The target was a HicB-like antitoxin of toxin-antitoxin system domain-containing protein from Rhodospirillales.

Target sequence: MNYTYAVVIETDDLGGFSAFFPDLPGCVGAGDSVEACFQDALDALALHLAGMIEDGDSLPAPTPLSDVEVDPDIQVAAILLASVPVTGRTMRVNITMDATLVAAIDGVTSNRSAWLADAALRALRSNR

Starting nanobody (both chains numbered sequentially): QVQLVESGGGLVQPGGSLRLSCAASGFTIDRYFMYWVRQAPGKGPEWLSHMLPFGRSKKYTDSVKGRFTISRDNAKNTLYLQMNSLKPDDTAVYYCVASRGSLRRFAYWGQGTQVTVSS

This is the structural model for those sequences.
């Protein structure tokens, strides 16, 4: 399931870049270019959100990009939307399903569990 | 074995100063994001400050900006927090944390050191 948060990328005093998420204190990134810093921030975001879910915390509502306020002391290089799939802990579940449906699923995938998890995510996002 | 050990806490009067130290062992801090986090009685953890390797970028929460200074000495493998102009509201257990970008996952936490600001 993808979650999207605004990230602020700033220029540091040493010619590098750092990233922070206004909605997620303690989630940060760094790099020698905007692009490297953004990728590092995406990796950190995925870990941070997974950790919050594992800890049983609610994810904060994302601040819309247009509403992000930045301390005037910060030299902003970019304000971007960071969107990542959340990879939480997997758990073993046992289900009962129509055998004809299972065969159809196996006909289009070599990994039944991954296919089902992806289908459930799509259904949750579509139906609210 | 990875450890972070905080020291330097204690009782101090309002307006006083303390310097906290965090000695790391089992890893080198030069490649980690380093943090100070505090937890007051009955409250959740509060991020105070973080620092990139080699002191490049430093950030502070508004309530401590201008009063607290984060620094590190990579040769001693040690992180510091200089706390000036201390207020009773600064009373908390202070934690040193090391991570690869998140306080929530794969972060190493110290045991904490108590700071009490009281007249």
């Amino acid at each position: 399931m993808n979650y999207t948060y605004a990230v602020v990328i700033e220029t540091d005093d040493l010619g590098g870049f750092s990233a922070f998420f206004p909605d997620l204190p303690g989630c940060v990134g760094a790099g020698d270019s905007v692009e490297a810093c953004f990728q590092d921030a995406l990796d950190a975001l995925a870990l941070h959100l997974a950790g919050m879910i594992e800890d049983g915390d609610s994810l904060p509502a994302p601040t819309p990009l247009s509403d992000v306020e930045v301390d005037p002391d910060i030299q902003v290089a970019a304000i971007l939307l960071a969107s990542v799939p959340v990879t939480g802990r997997t758990m073993r579940v046992n289900i009962t399903m129509d055998a004809t449906l299972v065969a159809a699923i196996d006909g289009v995938t070599s990994n039944r569990s991954a296919w089902l998890a992806d289908a459930a995510l799509r259904a949750l996002r579509s139906n609210r | 074995q990875v450890q972070l050990v905080e020291s330097g806490g204690g009782l101090v009067q309002p307006g006083g100063s303390l310097r906290l130290s965090c000695a790391a062992s089992g890893f080198t801090i030069d490649r980690y994001f380093m943090y100070w986090v505090r937890q007051a009685p009955g409250k959740g953890p509060e991020w105070l400050s973080h620092m990139l390797p080699f002191g490049r970028s430093k950030k502070y929460t508004d309530s401590v900006k201008g009063r607290f200074t984060i620094s590190r000495d990579n040769a001693k493998n040690t992180l510091y927090l200089q706390m000036n102009s201390l207020k009773p509201d600064d009373t908390a257990v202070y934690y040193c944390v090391a991570s690869r970008g998140s306080l929530r996952r794969f972060a190493y936490w110290g045991q904490g050191t108590q700071v009490t600001v009281s007249s």

All structures and binding effects were computed, and none has been tested experimentally.

The first mutant was F33Y/S102E. The binder's Phe33, in CDR1, had rested on target Val28, Gly29 and Ala30, and its Ser102, in CDR3, had hydrogen-bonded to target His48. Versus the starting design, this variant was predicted to be the weaker binder. It could not be placed reliably on the target. Either the added hydroxyl or the longer, charged glutamate may have fitted poorly, and the starting design remained the running best.

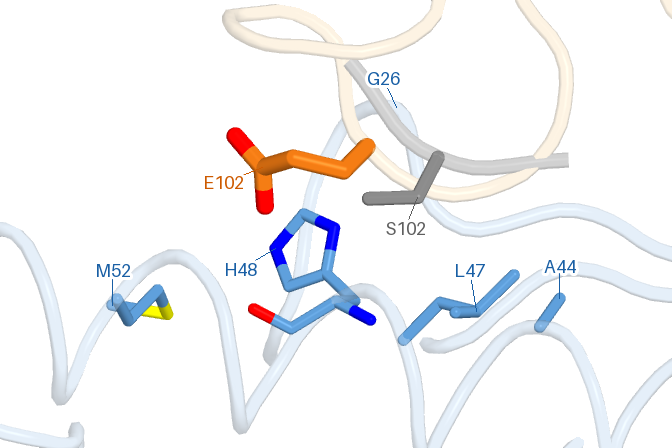
S102E near target Gly26, Leu47 and His48, with the old side chain gray, the new one orange and target residues blue. Dashes in these pictures mark polar contacts in a single prediction; the description keeps to bonds found in a majority of the models.

F54G removed a CDR2 ring that had no consistent target contact. With F54G installed, the nanobody was expected to prove an equivalent binder. Gly54 only grazed target Asp13 and Leu14, and binder Phe33 lost contact with target Gly29. The ring seemed dispensable, but the mutation was not kept.

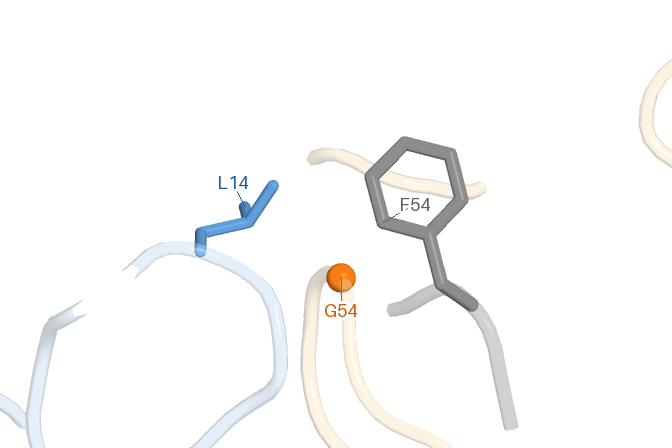
F54G near target Leu14, with the old binder laid onto the new pose.

F106G removed a CDR3 ring that had lain against target Leu47. In its presence, predicted binding appeared enhanced. Gly106 made no lasting contact, but neighboring binder Arg105 gained a salt bridge to target Asp55. The smaller, more flexible residue may have let the loop settle more favorably against this helix. F106G was carried forward.

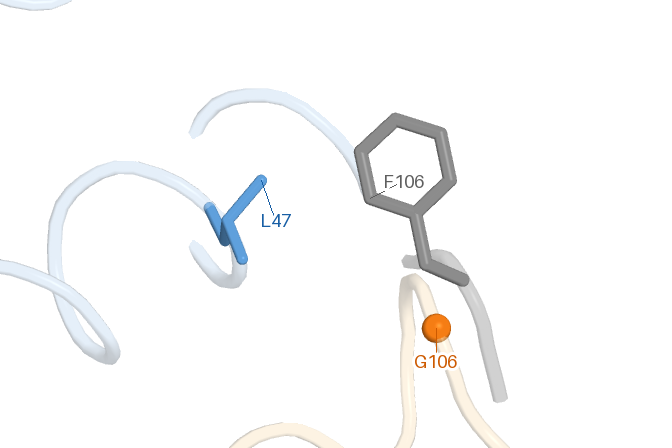
F106G beside target Leu47.

R31S/K58I replaced basic residues in CDR1 and CDR2, neither of which had consistently touched the target. Versus the running best, this variant was probably the stronger binder in the model. The new residues made no steady contact either. Elsewhere, binder Arg56 and Lys65 gained salt bridges to target Asp32 and Asp71, respectively, while the Arg105 bridge to target Asp55 disappeared. Any benefit seemed indirect and could not be assigned to either mutation. Both were kept.

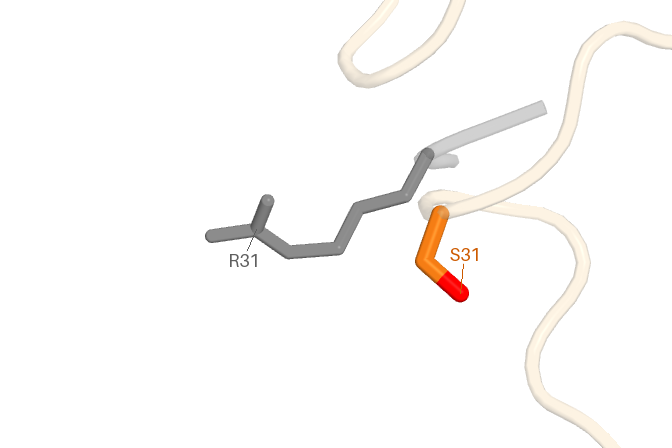
R31S, with no target residue close enough to be drawn.

G101L added a side chain at a CDR3 position whose backbone hydrogen-bonded to that of target Val28. With it installed, the nanobody was predicted to be an inferior binder. Leu101 kept that bond and reached target Ala44 and Leu47, while binder Arg100 and Arg105 gained salt bridges to target Asp40 and Asp55. However, binder His50 left target Val28, and Arg56 lost target Asp32. Accommodating the branched hydrophobic group may have shifted the binder at a net cost, and it was not kept.

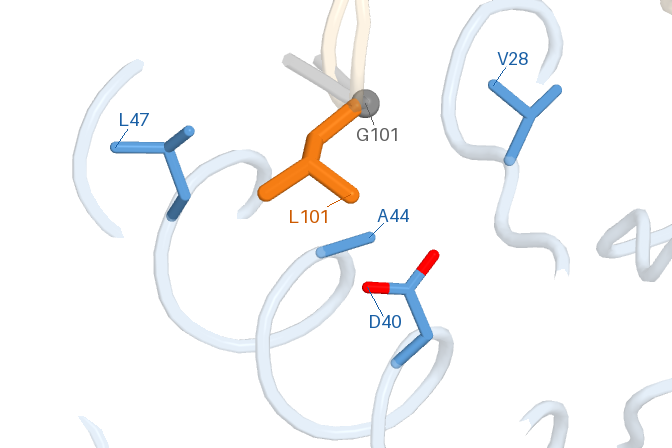
G101L among target Val28, Asp40, Ala44 and Leu47.

In L52F/R105E, the original CDR2 leucine had touched target Ser18 and Val28, and the CDR3 arginine had lain along target Leu47, Ala50 and Gly51. In the presence of these mutations, computed binding appeared greatly diminished. Phe52 retained the leucine's partners, whereas Glu105 held only Leu47 and brought its negative charge close to target Glu54. Repulsion was a plausible cause, although a cost from the larger Phe52 could not be excluded. The pair was discarded.

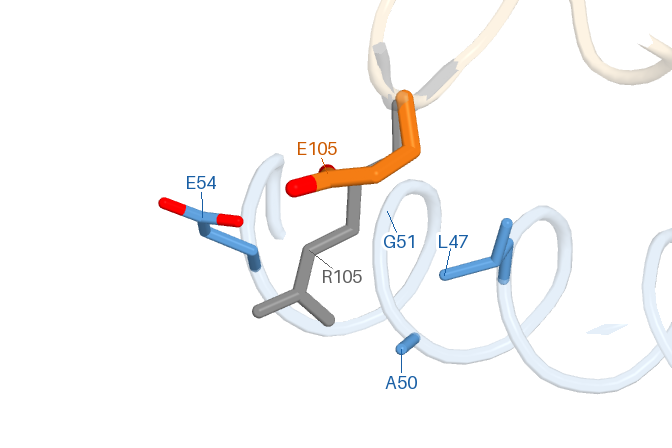
R105E near target Leu47, Ala50, Gly51 and Glu54.

L103M/R104D altered adjacent CDR3 residues. Leu103 had rested on target Gly26 and shared a backbone hydrogen bond with it. Arg104 had stretched across target His48, Gly51 and Met52 and formed salt bridges with Asp55 and Asp57. Versus the running best, the variant was predicted to be a much weaker binder, and it was dropped. No dependable binding mode emerged. A short, acidic side chain would be ill suited to those aspartates, though the methionine's share was unknown.

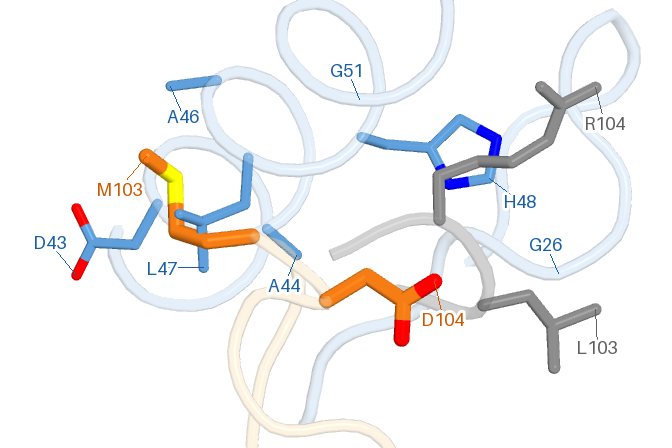
L103M/R104D laid onto the earlier design's pose, near target Gly26, Leu47, His48 and Gly51.

L103N/R105L replaced the leucine over target Gly26 and the arginine along target Leu47, Ala50 and Gly51. With both installed, the nanobody was expected to prove a far inferior binder. Its position on the target was unresolved. Making residue 103 polar, removing a positive charge near the target's acidic helix end, or both could have been responsible. Neither change was retained.

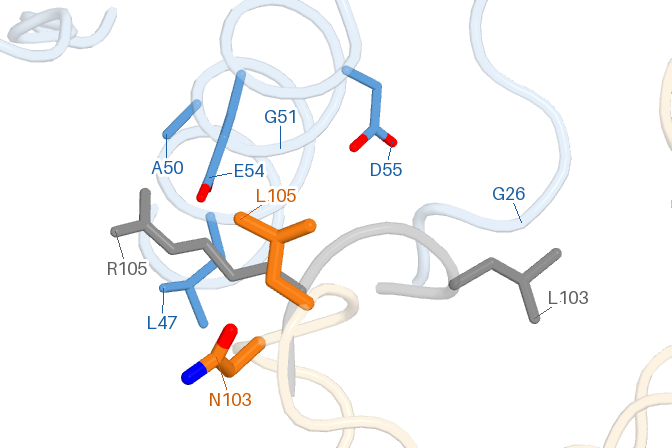
L103N/R105L laid onto the earlier design's pose, near target Gly26, Leu47, Glu54 and Asp55.

L52I/F54G combined a change to the leucine touching target Ser18 and Val28 with removal of the noncontacting CDR2 ring. In their presence, modeled binding appeared enhanced. Ile52 touched only Ser18, and Gly54 had no regular partner. Binder Ser57 gained a hydrogen bond to target Ser18, while Arg56 lost its bridge to target Asp32. F54G alone had been neutral in an earlier background, which suggested that Ile52 or the combination had helped reposition CDR2. Both were carried forward.

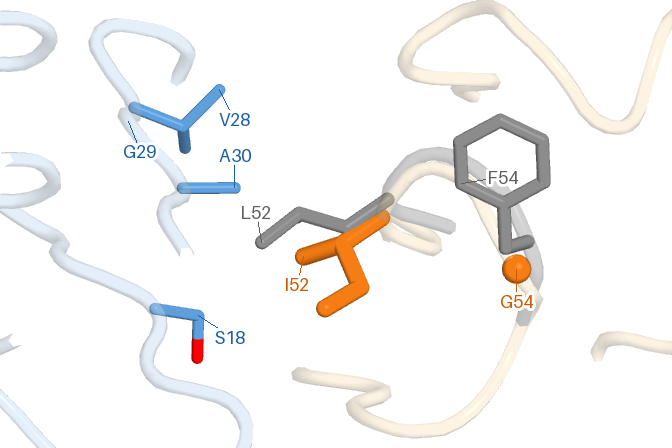
L52I/F54G near target Ser18, Val28, Gly29 and Ala30.

I29F/Y35L changed two CDR1 residues. Ile29 had no steady target contact, while Tyr35 had lain against target Gly26 and hydrogen-bonded to its backbone. Versus the running best, this was predicted to be a far weaker binder. Neither new residue engaged the target, and binder Arg56 lost a salt bridge to target Asp12. Leucine lacks tyrosine's reach and hydroxyl, which offered a likely explanation, although Phe29 might also have disturbed the loop. The mutant was set aside.

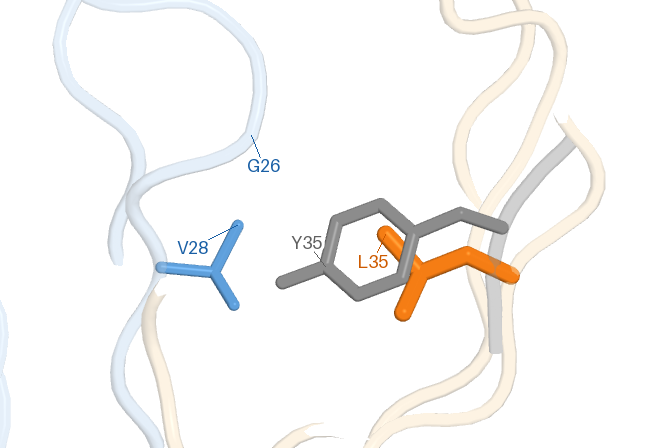
Y35L near target Gly26 and Val28.

I52S/S57Y again altered CDR2, where Ile52 had touched target Ser18, and Ser57 had hydrogen-bonded to target Glu10 and Ser18. With these mutations installed, the nanobody was predicted to be a superior binder. Ser52 only brushed Ser18, but Tyr57 spread over target Glu10, Thr11, Asp12, Gly16, Phe17 and Ser18 and hydrogen-bonded to the backbones of Asp12 and Gly16. A broad ring with a polar tip seemed to suit this strand and loop surface, and the smaller Ser52 may have made room, though neither was tested alone. This mutant became the running best.

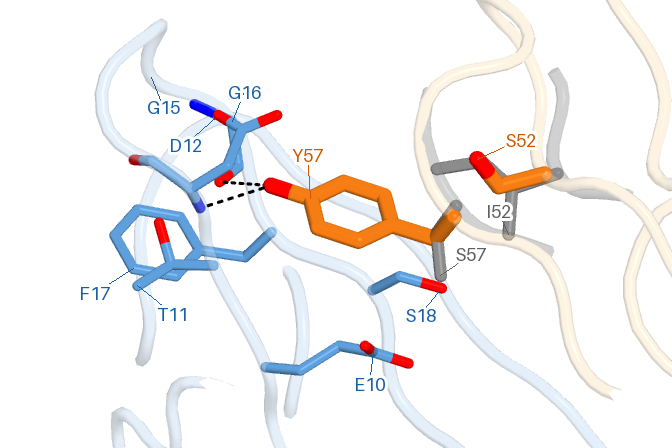
I52S/S57Y beside target Glu10, Thr11, Asp12, Gly16, Phe17 and Ser18.

L103G/R105K removed the side chain over target Gly26 and replaced an arginine that by then lay along target Leu47 and Gly51 and bridged to Glu54 and Asp55. In their presence, predicted binding appeared sharply diminished. The model gave no trustworthy arrangement of the complex. Lysine preserved the charge, so the loss probably reflected missing leucine packing, a looser loop or a need for arginine's guanidinium group. The running best was unchanged.

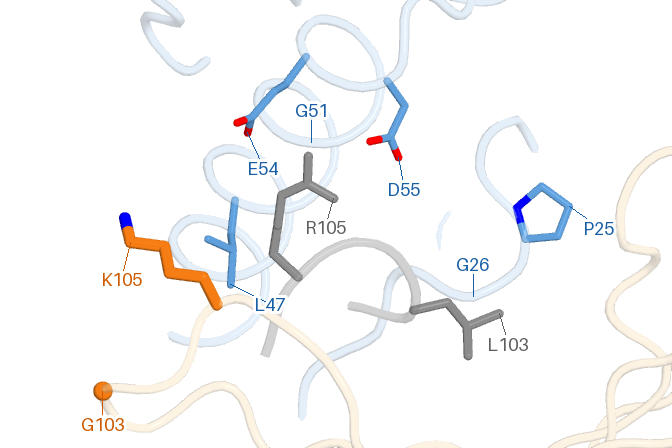
L103G/R105K laid onto the earlier design's pose, near target Pro25, Gly26, Glu54 and Asp55.

S102Q/R104F replaced the serine bonded to target His48 and the arginine paired with target Asp55 and Asp57. Versus the running best, the variant was expected to be a much weaker binder and was not kept. It could not be positioned with confidence. Phenylalanine cannot form salt bridges, and glutamine may have been too long for the serine's site, but these effects were not separated.

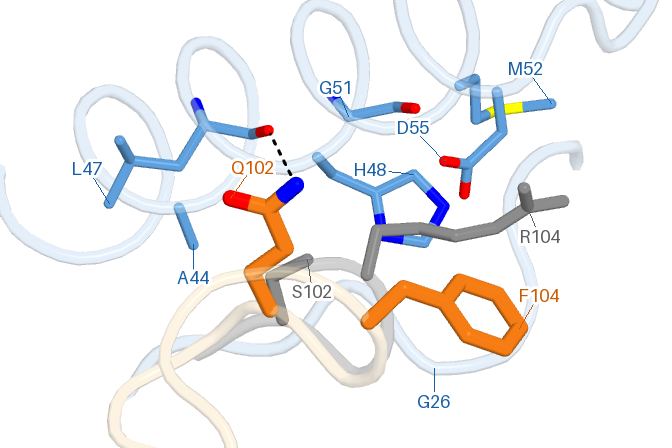
S102Q/R104F near target Leu47, His48, Met52 and Asp55.

In F33H/R56T, the original phenylalanine had covered target Val28, Gly29 and Ala30. The CDR2 arginine had bridged to target Asp12, touched Leu14 and hydrogen-bonded to the Gly15 backbone. With both mutations installed, the nanobody was predicted to be a markedly inferior binder. His33 no longer reached Ala30, and Thr56 touched only target Gly16. Binder Tyr35 and Trp47 also lost target Gly26 and Pro25, respectively. Small CDR3 gains at target Leu47 and Ala50 apparently did not offset these losses, and the pair was rejected.

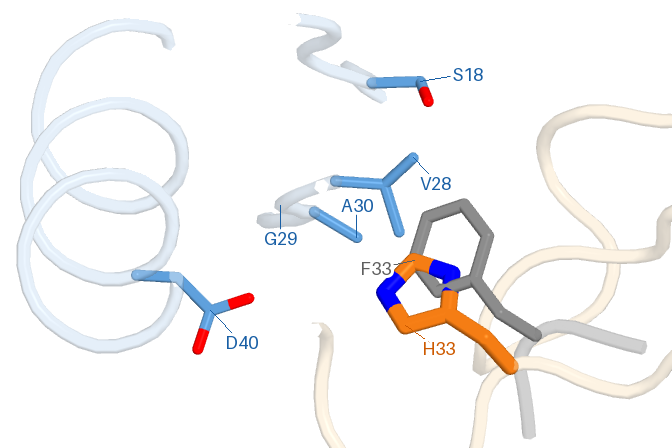
F33H near target Val28, Gly29 and Ala30.

S102R/L103F enlarged the CDR3 residues that had contacted target His48 and Gly26. In their presence, computed binding appeared strongly diminished. No reliable complex was obtained. Either bulky group could have crowded the loop where its backbone met the target, and neither was kept.

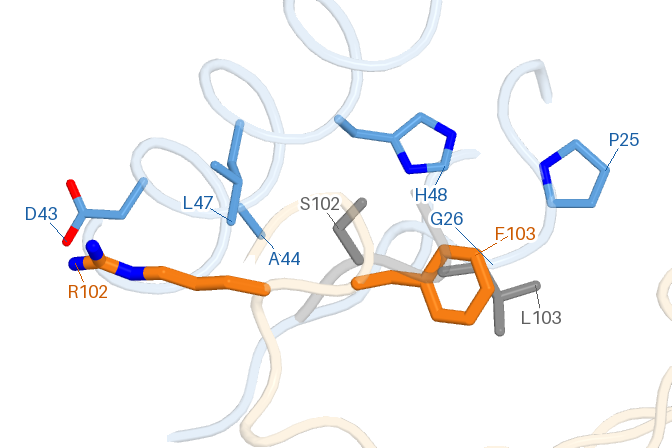
S102R/L103F laid onto the earlier design's pose, near target Pro25, Gly26, Leu47 and His48.

F33I changed only the ring covering target Val28, Gly29 and Ala30. Versus the running best, this variant was predicted to be a far weaker binder and was discarded. Ile33 retained contact with Val28 alone. Hydrophobicity was apparently insufficient, since a branched side chain could not cover the strand as the flat ring had. The earlier histidine and tyrosine mutants, though each carried a second change, were consistent with a specific preference for phenylalanine.

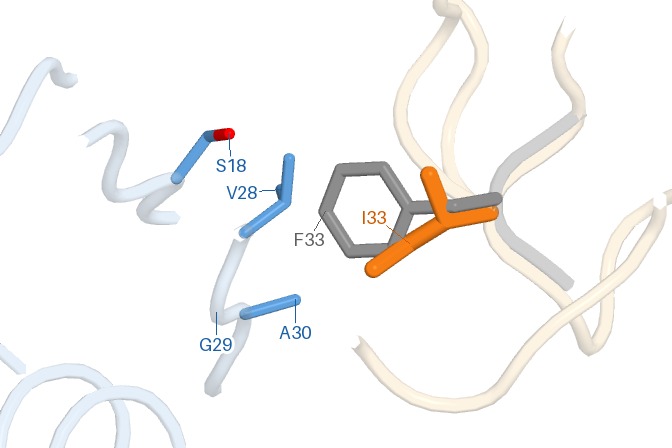
F33I near target Val28, Gly29 and Ala30.

H50M/L103F replaced a CDR2 histidine touching target Val28 and the leucine over target Gly26. With these installed, the nanobody was expected to prove a far inferior binder and was not retained. Its placement was again uncertain. Both mutants containing Phe103 had fared badly, pointing to a poor fit for that ring, although each partner mutation could have contributed.

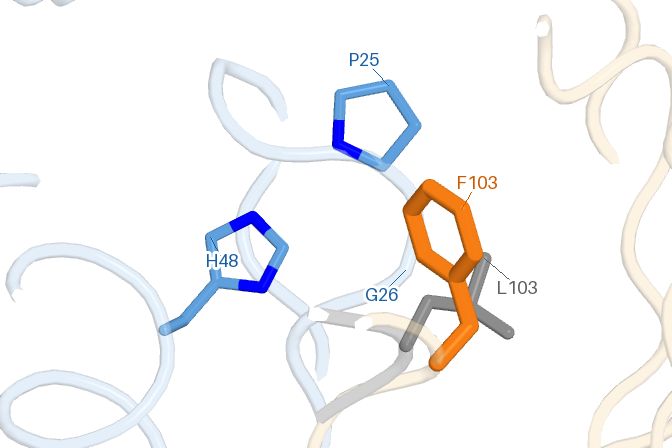
L103F near target Pro25, Gly26 and His48.

G101N put a small polar side chain on the residue whose backbone paired with target Val28. In its presence, predicted binding appeared essentially unaffected. Asn101 preserved that pairing, added hydrogen bonds to target Asp40 and the Val28 backbone, and touched target Ala44. The cost of desolvating the amide may have canceled these gains. The site thus seemed to tolerate asparagine better than leucine, and glycine was retained.

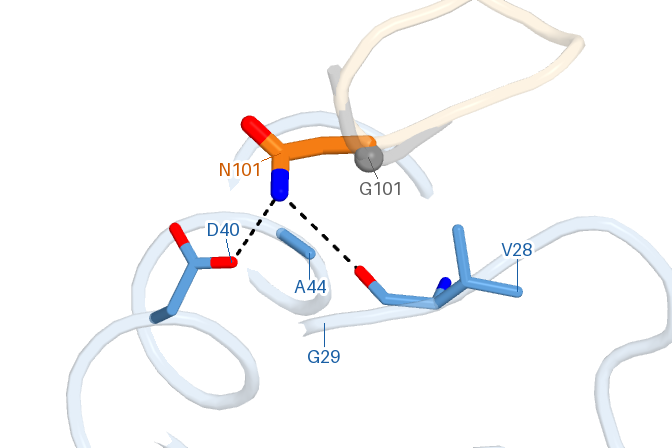
G101N among target Val28, Gly29, Asp40 and Ala44.

The best design overall carried R31S/L52S/F54G/S57Y/K58I/F106G. It had a confidently modeled interface and was predicted to bind far better than the starting nanobody.

Final sequence: QVQLVESGGGLVQPGGSLRLSCAASGFTIDSYFMYWVRQAPGKGPEWLSHMSPGGRYIKYTDSVKGRFTISRDNAKNTLYLQMNSLKPDDTAVYYCVASRGSLRRGAYWGQGTQVTVSS

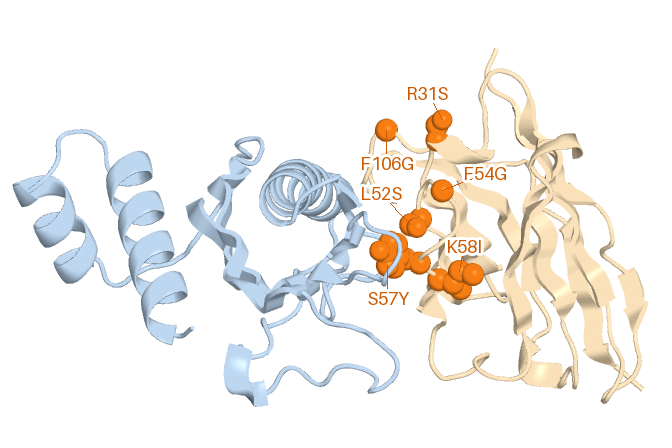
The final complex, with the target pale blue, the binder pale orange and side chains differing from the start shown as orange spheres.

The predictions favored a binder that closely covered the target from Pro25 to Ala30. This involved the flat ring of binder Phe33, the hydrogen-bonding Tyr35, support from Trp47 and His50, and backbone pairing through Gly101 and Leu103. Against the target's helix, they favored a small hydrogen-bonding residue at binder position 102, facing His48, and arginines at 104 and 105, facing acidic Glu54, Asp55 and Asp57. In CDR2, they favored Tyr57 over the target's strand and loop surface, with basic Arg56 and Lys59 paired to target Asp12 and Glu10.

Small residues were accommodated at binder positions 52, 54 and 106. The results argued against isoleucine at 33, leucine at 101, acidic residues at 104 or 105, and replacing Tyr35, Ser102 or Leu103, although all but the first two inferences rested on paired mutations. Additional contacts alone did not ensure better predicted binding.